# Designing a nanobody against a MoaD/ThiS family protein

The target is a MoaD/ThiS family protein from Desulfarculaceae.

Target sequence: MRVELSQAFEKAAGVPCLDISLPGPVSLRELLELLARERAFFAKYLSYQDDALLGAHLSVFCAGRLLKLDDAVDDGDTVKLFLPVTGG

Starting nanobody, numbered sequentially along its chain: QVQLQESGGGLVQAGGSLRLSCAASERTDSIILMGWFRQAPGREREFLAQIFWRSGSTYYAESVKDRTTISRDNAKNTVYLEMNNLNADDTGIYFCAAIDRAGPNPGGDYDYWGQGTQVTVSS

Co-folded model of the target and the binder:
């Protein structure tokens, strides 16, 4: 699967995107563990245990839909990471 | 660094069951997931099952999902594989593997592999 990073994350992570191989579907919660392995910068997002806490710091989209922690993604998917918009 | 040791292999009768264990060494707080693979002679290594360490979420290869169970015991740092209704095509070396948060292999590849345990299915 492909993870595309917004400009805010691109600078911090040092890359514009990451490719991760998945043998099957994973939750967003599990994807964040894999991202933290690829780039230590993402480790801080592992402490956000519910959707409200995560959403205050990170927005993750797949096919135009905002993902919740328990939503699944698969190897053919592209997800996009943004900082949350504070006000609009 | 994680060290993995498989056990439970050996000779099994066709129609019988396989019950394997994989013990991880001391540093399991950084494990993301563990998986089971197998390799028959002259064939490529085949994914069987994986389990996420924290969530307990499982995923199975389609070819074996109807007769296979992966589980873990976090207190014992151990992952298990059960497979029922064995046949000759299940003969091979079975490997346990782990993805570690600090592991060296980018792109979702497993970082650590056990030595493997031989399973032989006889008629």
């Amino acid at each position: 699967m492909r993870v595309e990073l917004s400009q805010a994350f691109e600078k911090a992570a040092g890359v514009p995107c990451l490719d991760i191989s998945l043998p099957g579907p994973v939750s967003l919660r599990e994807l964040l563990e894999l991202l933290a392995r690829e780039r230590a910068f993402f480790a801080k997002y592992l402490s956000y245990q519910d959707d409200a806490l995560l959403g205050a710091h990170l927005s993750v989209f797949c096919a135009g839909r905002l993902l919740k922690l328990d939503d699944a993604v698969d190897d053919g998917d592209t997800v996009k990471l943004f900082l949350p918009v504070t006000g609009g | 660094q994680v060290q993995l040791q498989e056990s439970g292999g050996g000779l099994v009768q066709a129609g019988g069951s396989l019950r394997l264990s994989c013990a991880a060494s001391e540093r399991t707080d950084s494990i993301i997931l563990m998986g089971w693979f197998r390799q028959a002679p002259g064939r490529e290594r085949e994914f069987l099952a994986q389990i996420f360490w924290r969530s307990g979420s499982t995923y199975y290869a389609e070819s074996v999902k109807d007769r296979t169970t992966i589980s873990r015991d976090n207190a014992k740092n151990t992952v298990y594989l059960e497979m029922n209704n064995l046949n000759a095509d299940d003969t091979g070396i079975y490997f346990c593997a782990a993805i570690d948060r600090a592991g060296p292999n980018p792109g979702g590849d497993y970082d650590y592999w056990g030595q493997g345990t031989q399973v032989t299915v006889s008629s």

Every structure and outcome here is a computed prediction about the interface, and none has been checked by experiment.

## Candidate 1

Problem: What happens with p.Phe52Gly/p.Asp109Leu, which removes a ring from the binder's CDR2 loop and a charge from CDR3?

Solution: The pair scores above the starting design and becomes the parent, the design on which later substitutions are made. Binder Phe52 lies against target Val26 and Glu30, whereas glycine only grazes Glu30. Binder Leu33 now meets both residues, and binder Gln50 hydrogen-bonds to the backbone of target Pro25, so removing the ring may let its neighbours approach. In exchange, binder residues 109 and 32 lose a backbone hydrogen bond and packing, respectively, with target Arg37. Binder Phe47 also leaves target Pro23, and binder Ser57 loses its bond to Glu30. Neither substitution can be credited alone.

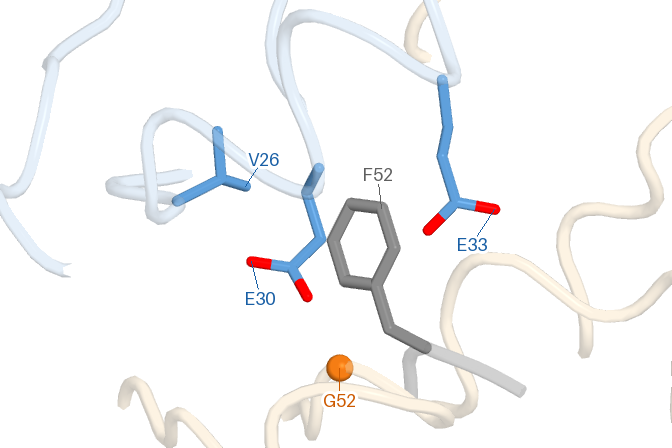
The p.Phe52Gly site with target Val26, Glu30 and Glu33, showing the old residue in gray, the new in orange and the target in blue. Throughout, dashed lines are the polar contacts of just the one model drawn; a bond that most other predictions lack is treated as absent in the text.

## Candidate 2

Problem: Does it matter if p.Tyr59Phe takes a hydroxyl off a CDR2 ring?

Solution: The substitution is predicted to be harmless but brings no gain, so the parent stays. Tyrosine rests on target Gly24 and Pro25, while phenylalanine keeps only Pro25. A ring against that proline may be enough in this parent.

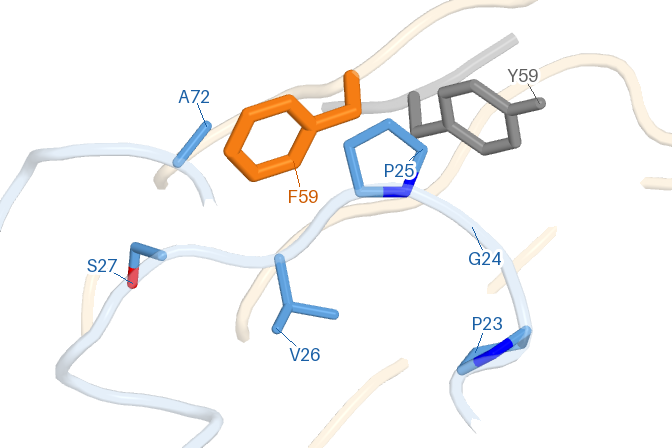
The p.Tyr59Phe site with target Pro23 through Ser27 and Ala72.

## Candidate 3

Problem: In CDR3, p.Pro106Ser trades a rigid residue for a more flexible, polar one. How does the design respond?

Solution: It scores about level with the parent and is not kept. Either residue makes only glancing contact with target Arg37 and Glu38, which may explain the indifference. A salt bridge appears between binder Arg54 and target Glu33, with no evident net benefit.

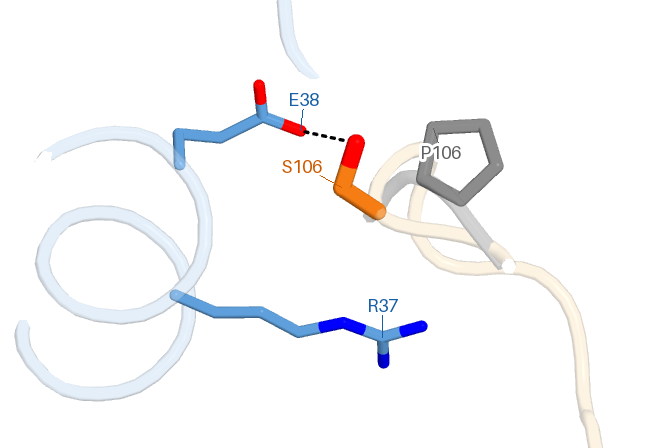
A view of p.Pro106Ser with target Arg37 and Glu38.

## Candidate 4

Problem: What follows from p.Ser55Pro/p.Gly107Phe, which puts a proline in CDR2 and an aromatic ring in CDR3?

Solution: Together they are predicted to be harmful. Binder Phe107 gains packing against target Ile20, Leu34 and Glu38, but glycine's backbone hydrogen bond to Glu38 disappears. Binder Pro55 loses serine's bond to target Glu30 and merely brushes target Arg29 and Asp70. Binder Ser57 picks up bonds to Glu30, while binder Leu33 leaves target Val26. The new packing may not repay the lost bonds and backbone freedom, though either substitution could be responsible.

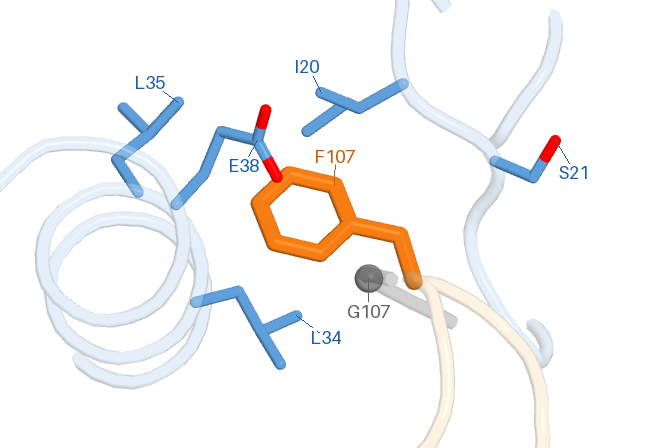
The p.Gly107Phe site with target Ile20, Ser21, Leu34, Leu35 and Glu38.

## Candidate 5

Problem: With p.Ile32His, a polar ring replaces a branched hydrocarbon in CDR1. Where does this candidate land?

Solution: It scores far below the parent. Binder Ile32 sits against Glu30, Glu33 and Leu34 on the target's helix. The histidine variant cannot be placed reliably, so its contacts are unknown, but a flat, polar ring plausibly fits poorly beside that leucine.

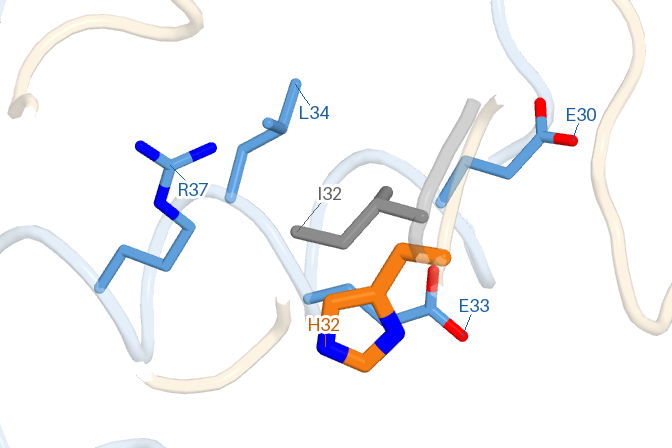
The p.Ile32His site with target Glu30, Glu33, Leu34 and Arg37.

## Candidate 6

Problem: Does exchanging one positive side chain for another in CDR2, through p.Arg54Lys, change anything?

Solution: The exchange is predicted to be harmless, with no advantage, and the parent stands. Binder Arg54 only skims target Glu33, Leu46 and Gln49, and lysine skims Glu33 alone. Neither appears to contribute much to the interface.

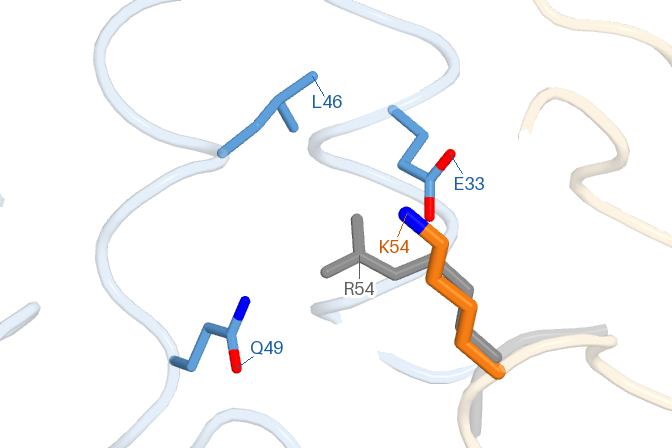
A view of p.Arg54Lys with target Glu33, Leu46 and Gln49.

## Candidate 7

Problem: What does a larger ring system do in CDR2, introduced by p.Tyr59Trp?

Solution: This candidate scores about the same as the parent and is set aside. Tryptophan keeps tyrosine's contact with target Pro25 and trades target Gly24 for Val26 and Ala72. All three aromatic residues fare alike in this parent, perhaps because each covers the proline.

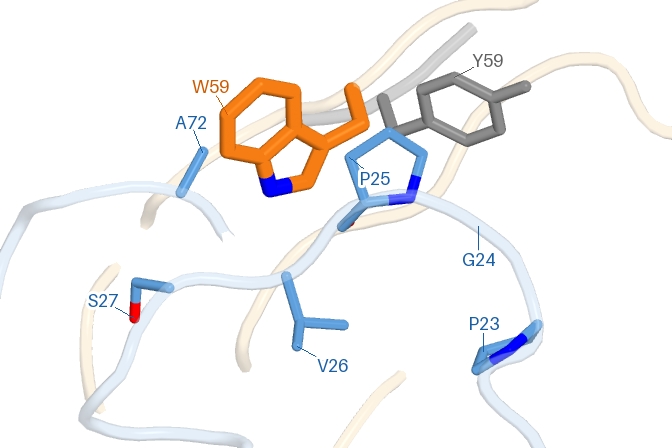
The p.Tyr59Trp site with target Pro23 through Ser27 and Ala72.

## Candidate 8

Problem: At the start of CDR2, p.Gln50His replaces a flexible amide with an imidazole ring. What is the effect?

Solution: The substitution is predicted to be very helpful, and this candidate becomes the parent. Histidine keeps glutamine's hydrogen bond to the backbone of target Pro25 and adds packing against target Gly24. In the binder's framework, Phe37 now meets target Pro23, and Phe47 meets both Pro23 and Gly24. Glycine leaves its backbone exposed, so a compact, flat ring may lie close to it and let the framework settle against the same loop.

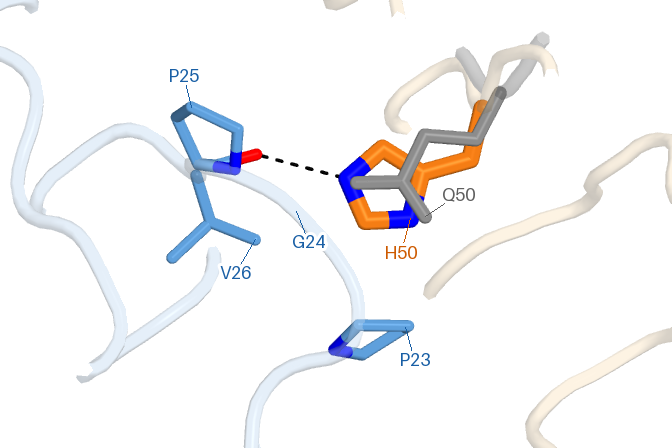
A view of p.Gln50His with target Pro23, Gly24, Pro25 and Val26.

## Candidate 9

Problem: How does p.Asn105Tyr fare, with a large aromatic group replacing a small amide in CDR3?

Solution: It scores below the parent. Both residues hydrogen-bond to target Arg37 through their backbone, and binder Ile32 even gains contact with target Glu30. The contacts do not explain the decline.

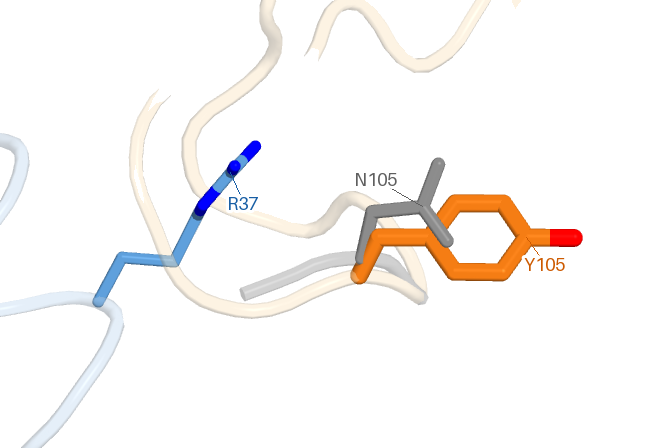
The p.Asn105Tyr site with target Arg37.

## Candidate 10

Problem: In CDR1, p.Ile32Leu keeps the size and hydrophobicity but moves the branch point. Does the target notice?

Solution: It does, and the change is predicted to be harmful. Isoleucine touches target Glu33 and Leu34, while leucine retains only Glu33. Binder Tyr59 also loses its packing against target Ser27. This suggests that position 32 needs a particular shape as well as a nonpolar surface.

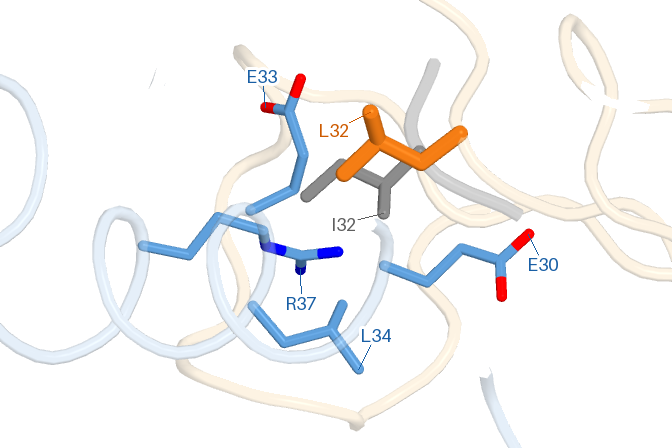
A view of p.Ile32Leu with target Glu30, Glu33, Leu34 and Arg37.

## Candidate 11

Problem: What if p.His50Arg gives CDR2 a long, positively charged hydrogen-bond donor?

Solution: The result scores far below the parent. Arginine still bonds to the backbone of target Pro25, but lies against target Val26 instead of Gly24. Binder Phe37 and Phe47 lose their hold on the target loop, although binder Ile99 gains contact with its Pro23. Glutamine, histidine and arginine all make the Pro25 bond, so histidine's advantage probably lies in the packing around it.

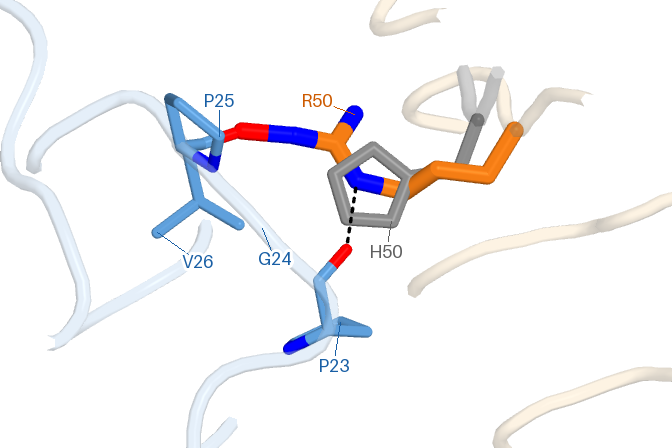
The p.His50Arg site with target Pro23 through Val26.

## Candidate 12

Problem: The pair p.Gly52Phe/p.Leu109Gly restores the original CDR2 ring and strips a CDR3 side chain. How does it compare?

Solution: It is predicted to be very harmful. In the parent, binder Gly52 scarcely reaches target Glu30, while binder Leu109 now rests on target Ser21 and bonds through its backbone to target Arg37. The variant yields no trustworthy arrangement of the complex. Crowding at 52 and lost packing at 109 are both possible, and this pair cannot separate them.

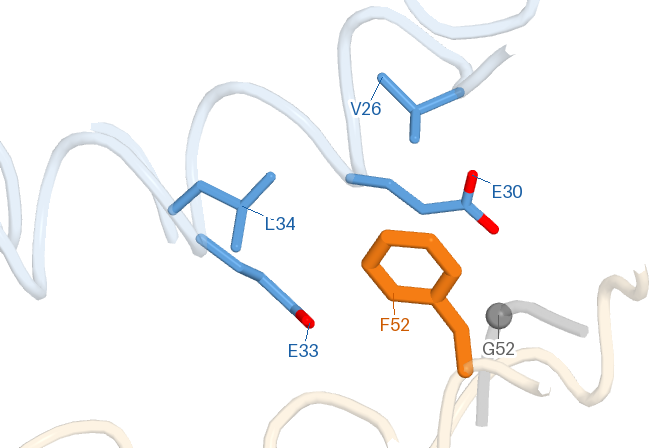
The p.Gly52Phe site with target Val26, Glu30, Glu33 and Leu34.

## Candidate 13

Problem: What comes of p.Tyr59Arg, which exchanges a CDR2 aromatic ring for a charged chain?

Solution: This candidate scores far below the parent. Here tyrosine covers target Pro25, Val26 and Ser27 and bonds to the Ser27 backbone. Arginine keeps the first two contacts but leaves Ser27 and bonds to the backbone of target Asp70. Binder Phe37 and Phe47 also come away from target Pro23. A ring at 59 may help seat the whole target loop.

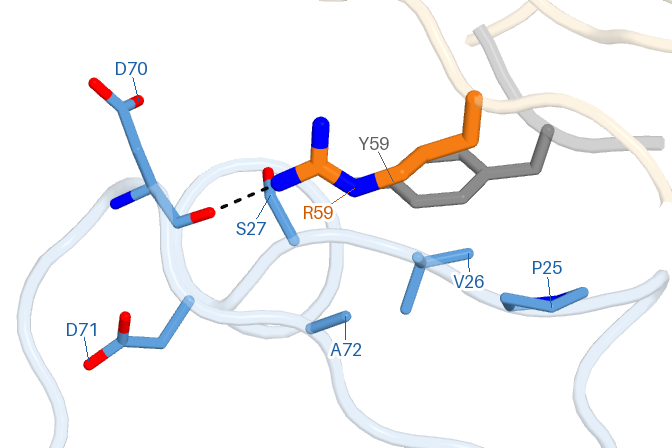
A view of p.Tyr59Arg with target Pro25 through Ser27 and Asp70 through Ala72.

## Candidate 14

Problem: How does p.Ile32His behave in CDR1 now that the parent carries His50?

Solution: Again it is predicted to be very harmful. The parent's isoleucine lies against target Glu33 and Leu34, while the variant has no dependable placement. The same result in two parents suggests a local mismatch that better packing elsewhere cannot offset.

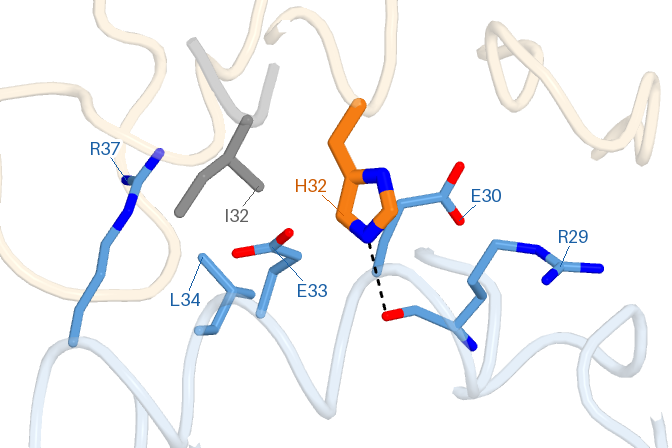
The p.Ile32His site with target Arg29, Glu30, Glu33, Leu34 and Arg37.

## Candidate 15

Problem: And how does p.Tyr59Phe behave in CDR2 with His50 present?

Solution: This time it scores above the parent and takes its place. Phenylalanine preserves the packing against target Pro25, Val26 and Ser27 while giving up the hydrogen bond to the Ser27 backbone. The contacts alone do not explain the gain, though the hydroxyl may cost more to remove from water than its bond returns. The same substitution is neutral with Gln50, so its predicted value depends on the binder's residue 50.

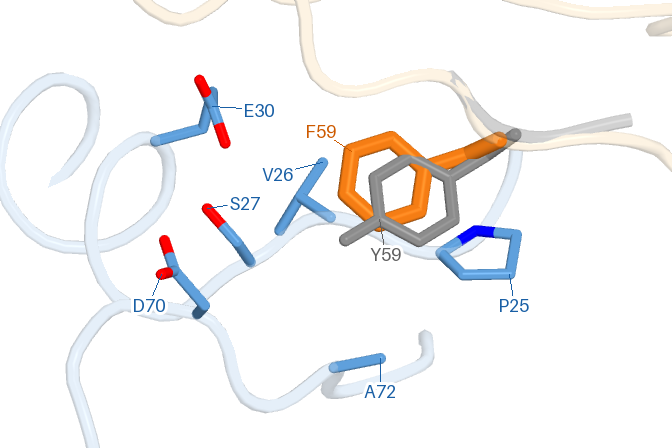
A view of p.Tyr59Phe with target Pro25, Val26, Ser27, Glu30, Asp70 and Ala72.

## Candidate 16

Problem: What does p.Ile32Asp/p.Ser55Tyr do, adding a negative charge to CDR1 and a large ring to CDR2?

Solution: The combination scores far below the parent. It replaces both the isoleucine that touches target Glu33 and Leu34 and the serine that bonds to target Glu30, and no reliable complex emerges. Aspartate may be repelled by those glutamates, and tyrosine may be too long to stand in for serine, but neither effect is isolated.

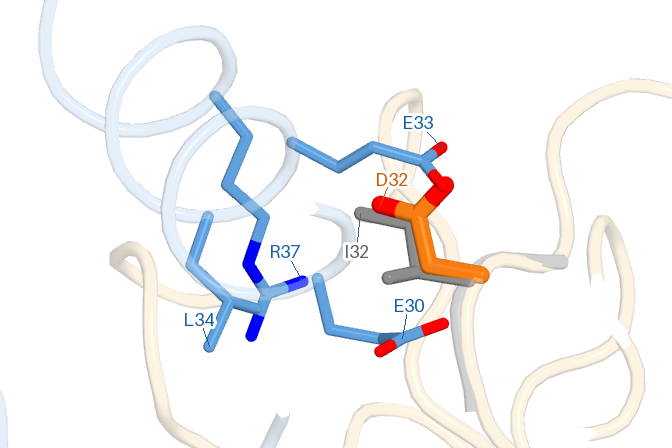
The p.Ile32Asp site, with the variant laid onto the parent's pose, beside target Glu30, Glu33, Leu34 and Arg37.

## Candidate 17

Problem: In CDR3, p.Asp100Trp swaps a small acid for a broad aromatic surface. What is the result?

Solution: The swap is predicted to be harmful and is not kept. The backbone hydrogen bond to target Arg37 survives, but binder Phe37 loses target Pro23, and binder Phe47 loses both Pro23 and Gly24. The added bulk or lost charge may shift how the binder sits.

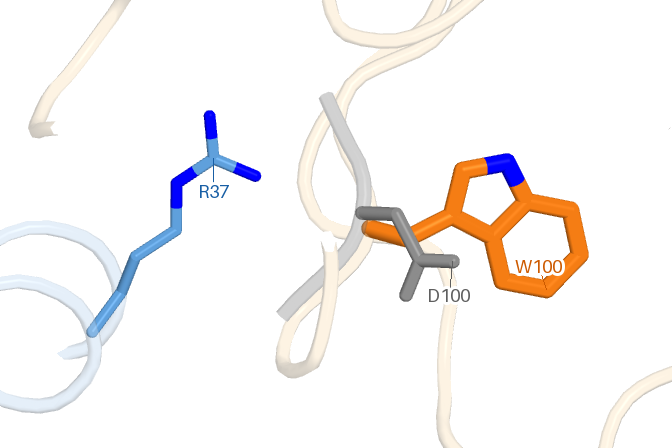
The p.Asp100Trp site with target Arg37.

## The resulting design

The best design is candidate 15, carrying p.Gln50His/p.Phe52Gly/p.Tyr59Phe/p.Asp109Leu. It scores far above the start, and its interface is predicted with moderate confidence.

Final sequence: QVQLQESGGGLVQAGGSLRLSCAASERTDSIILMGWFRQAPGREREFLAHIGWRSGSTFYAESVKDRTTISRDNAKNTVYLEMNNLNADDTGIYFCAAIDRAGPNPGGLYDYWGQGTQVTVSS

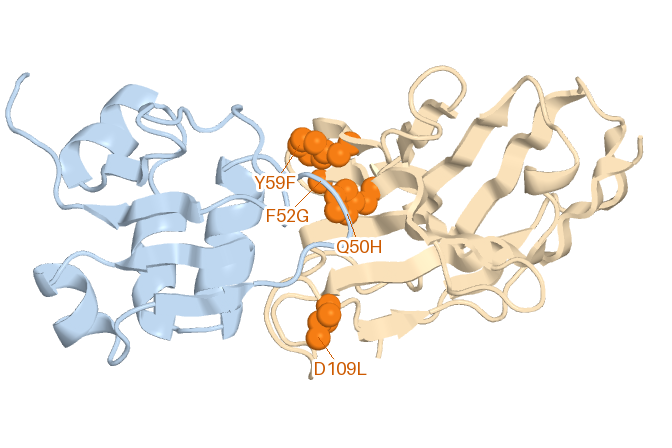
The whole final complex, with the target in pale blue, the binder in pale orange and side chains that differ from the start as orange spheres.

## What this target wants from a binder

Along the target loop from Pro23 to Ser27, the predictions favor flat rings. Binder His50 combines packing with a bond to the target backbone, Phe59 covers Pro25 through Ser27, and Phe37, Phe47 and Tyr110 gather at Pro23. Binder Gly52 and Leu109 are favored as a pair.

On the target helix, the favored design sets binder Ile32 against Glu33 and Leu34 and binder Ile99 against Leu34 and Arg37. The helix's charges have polar partners: binder Ser55 bonds to target Glu30, binder Arg101 pairs with target Glu33, and binder Asp111 pairs with target Arg37. The CDR3 backbone adds bonds to target Ser21, Arg37 and Glu38, though many of these roles rest on modelled contacts alone.

The predictions disfavor histidine or leucine at binder position 32, arginine at 50 or 59, and large aromatic residues at 100 or 105. Both pairs that replace Ser55 also fare poorly, as does Phe52 with Gly109. Overall, they favor keeping the framework phenylalanines against the target loop, since a retained hydrogen bond repeatedly fails to make up for losing that fit.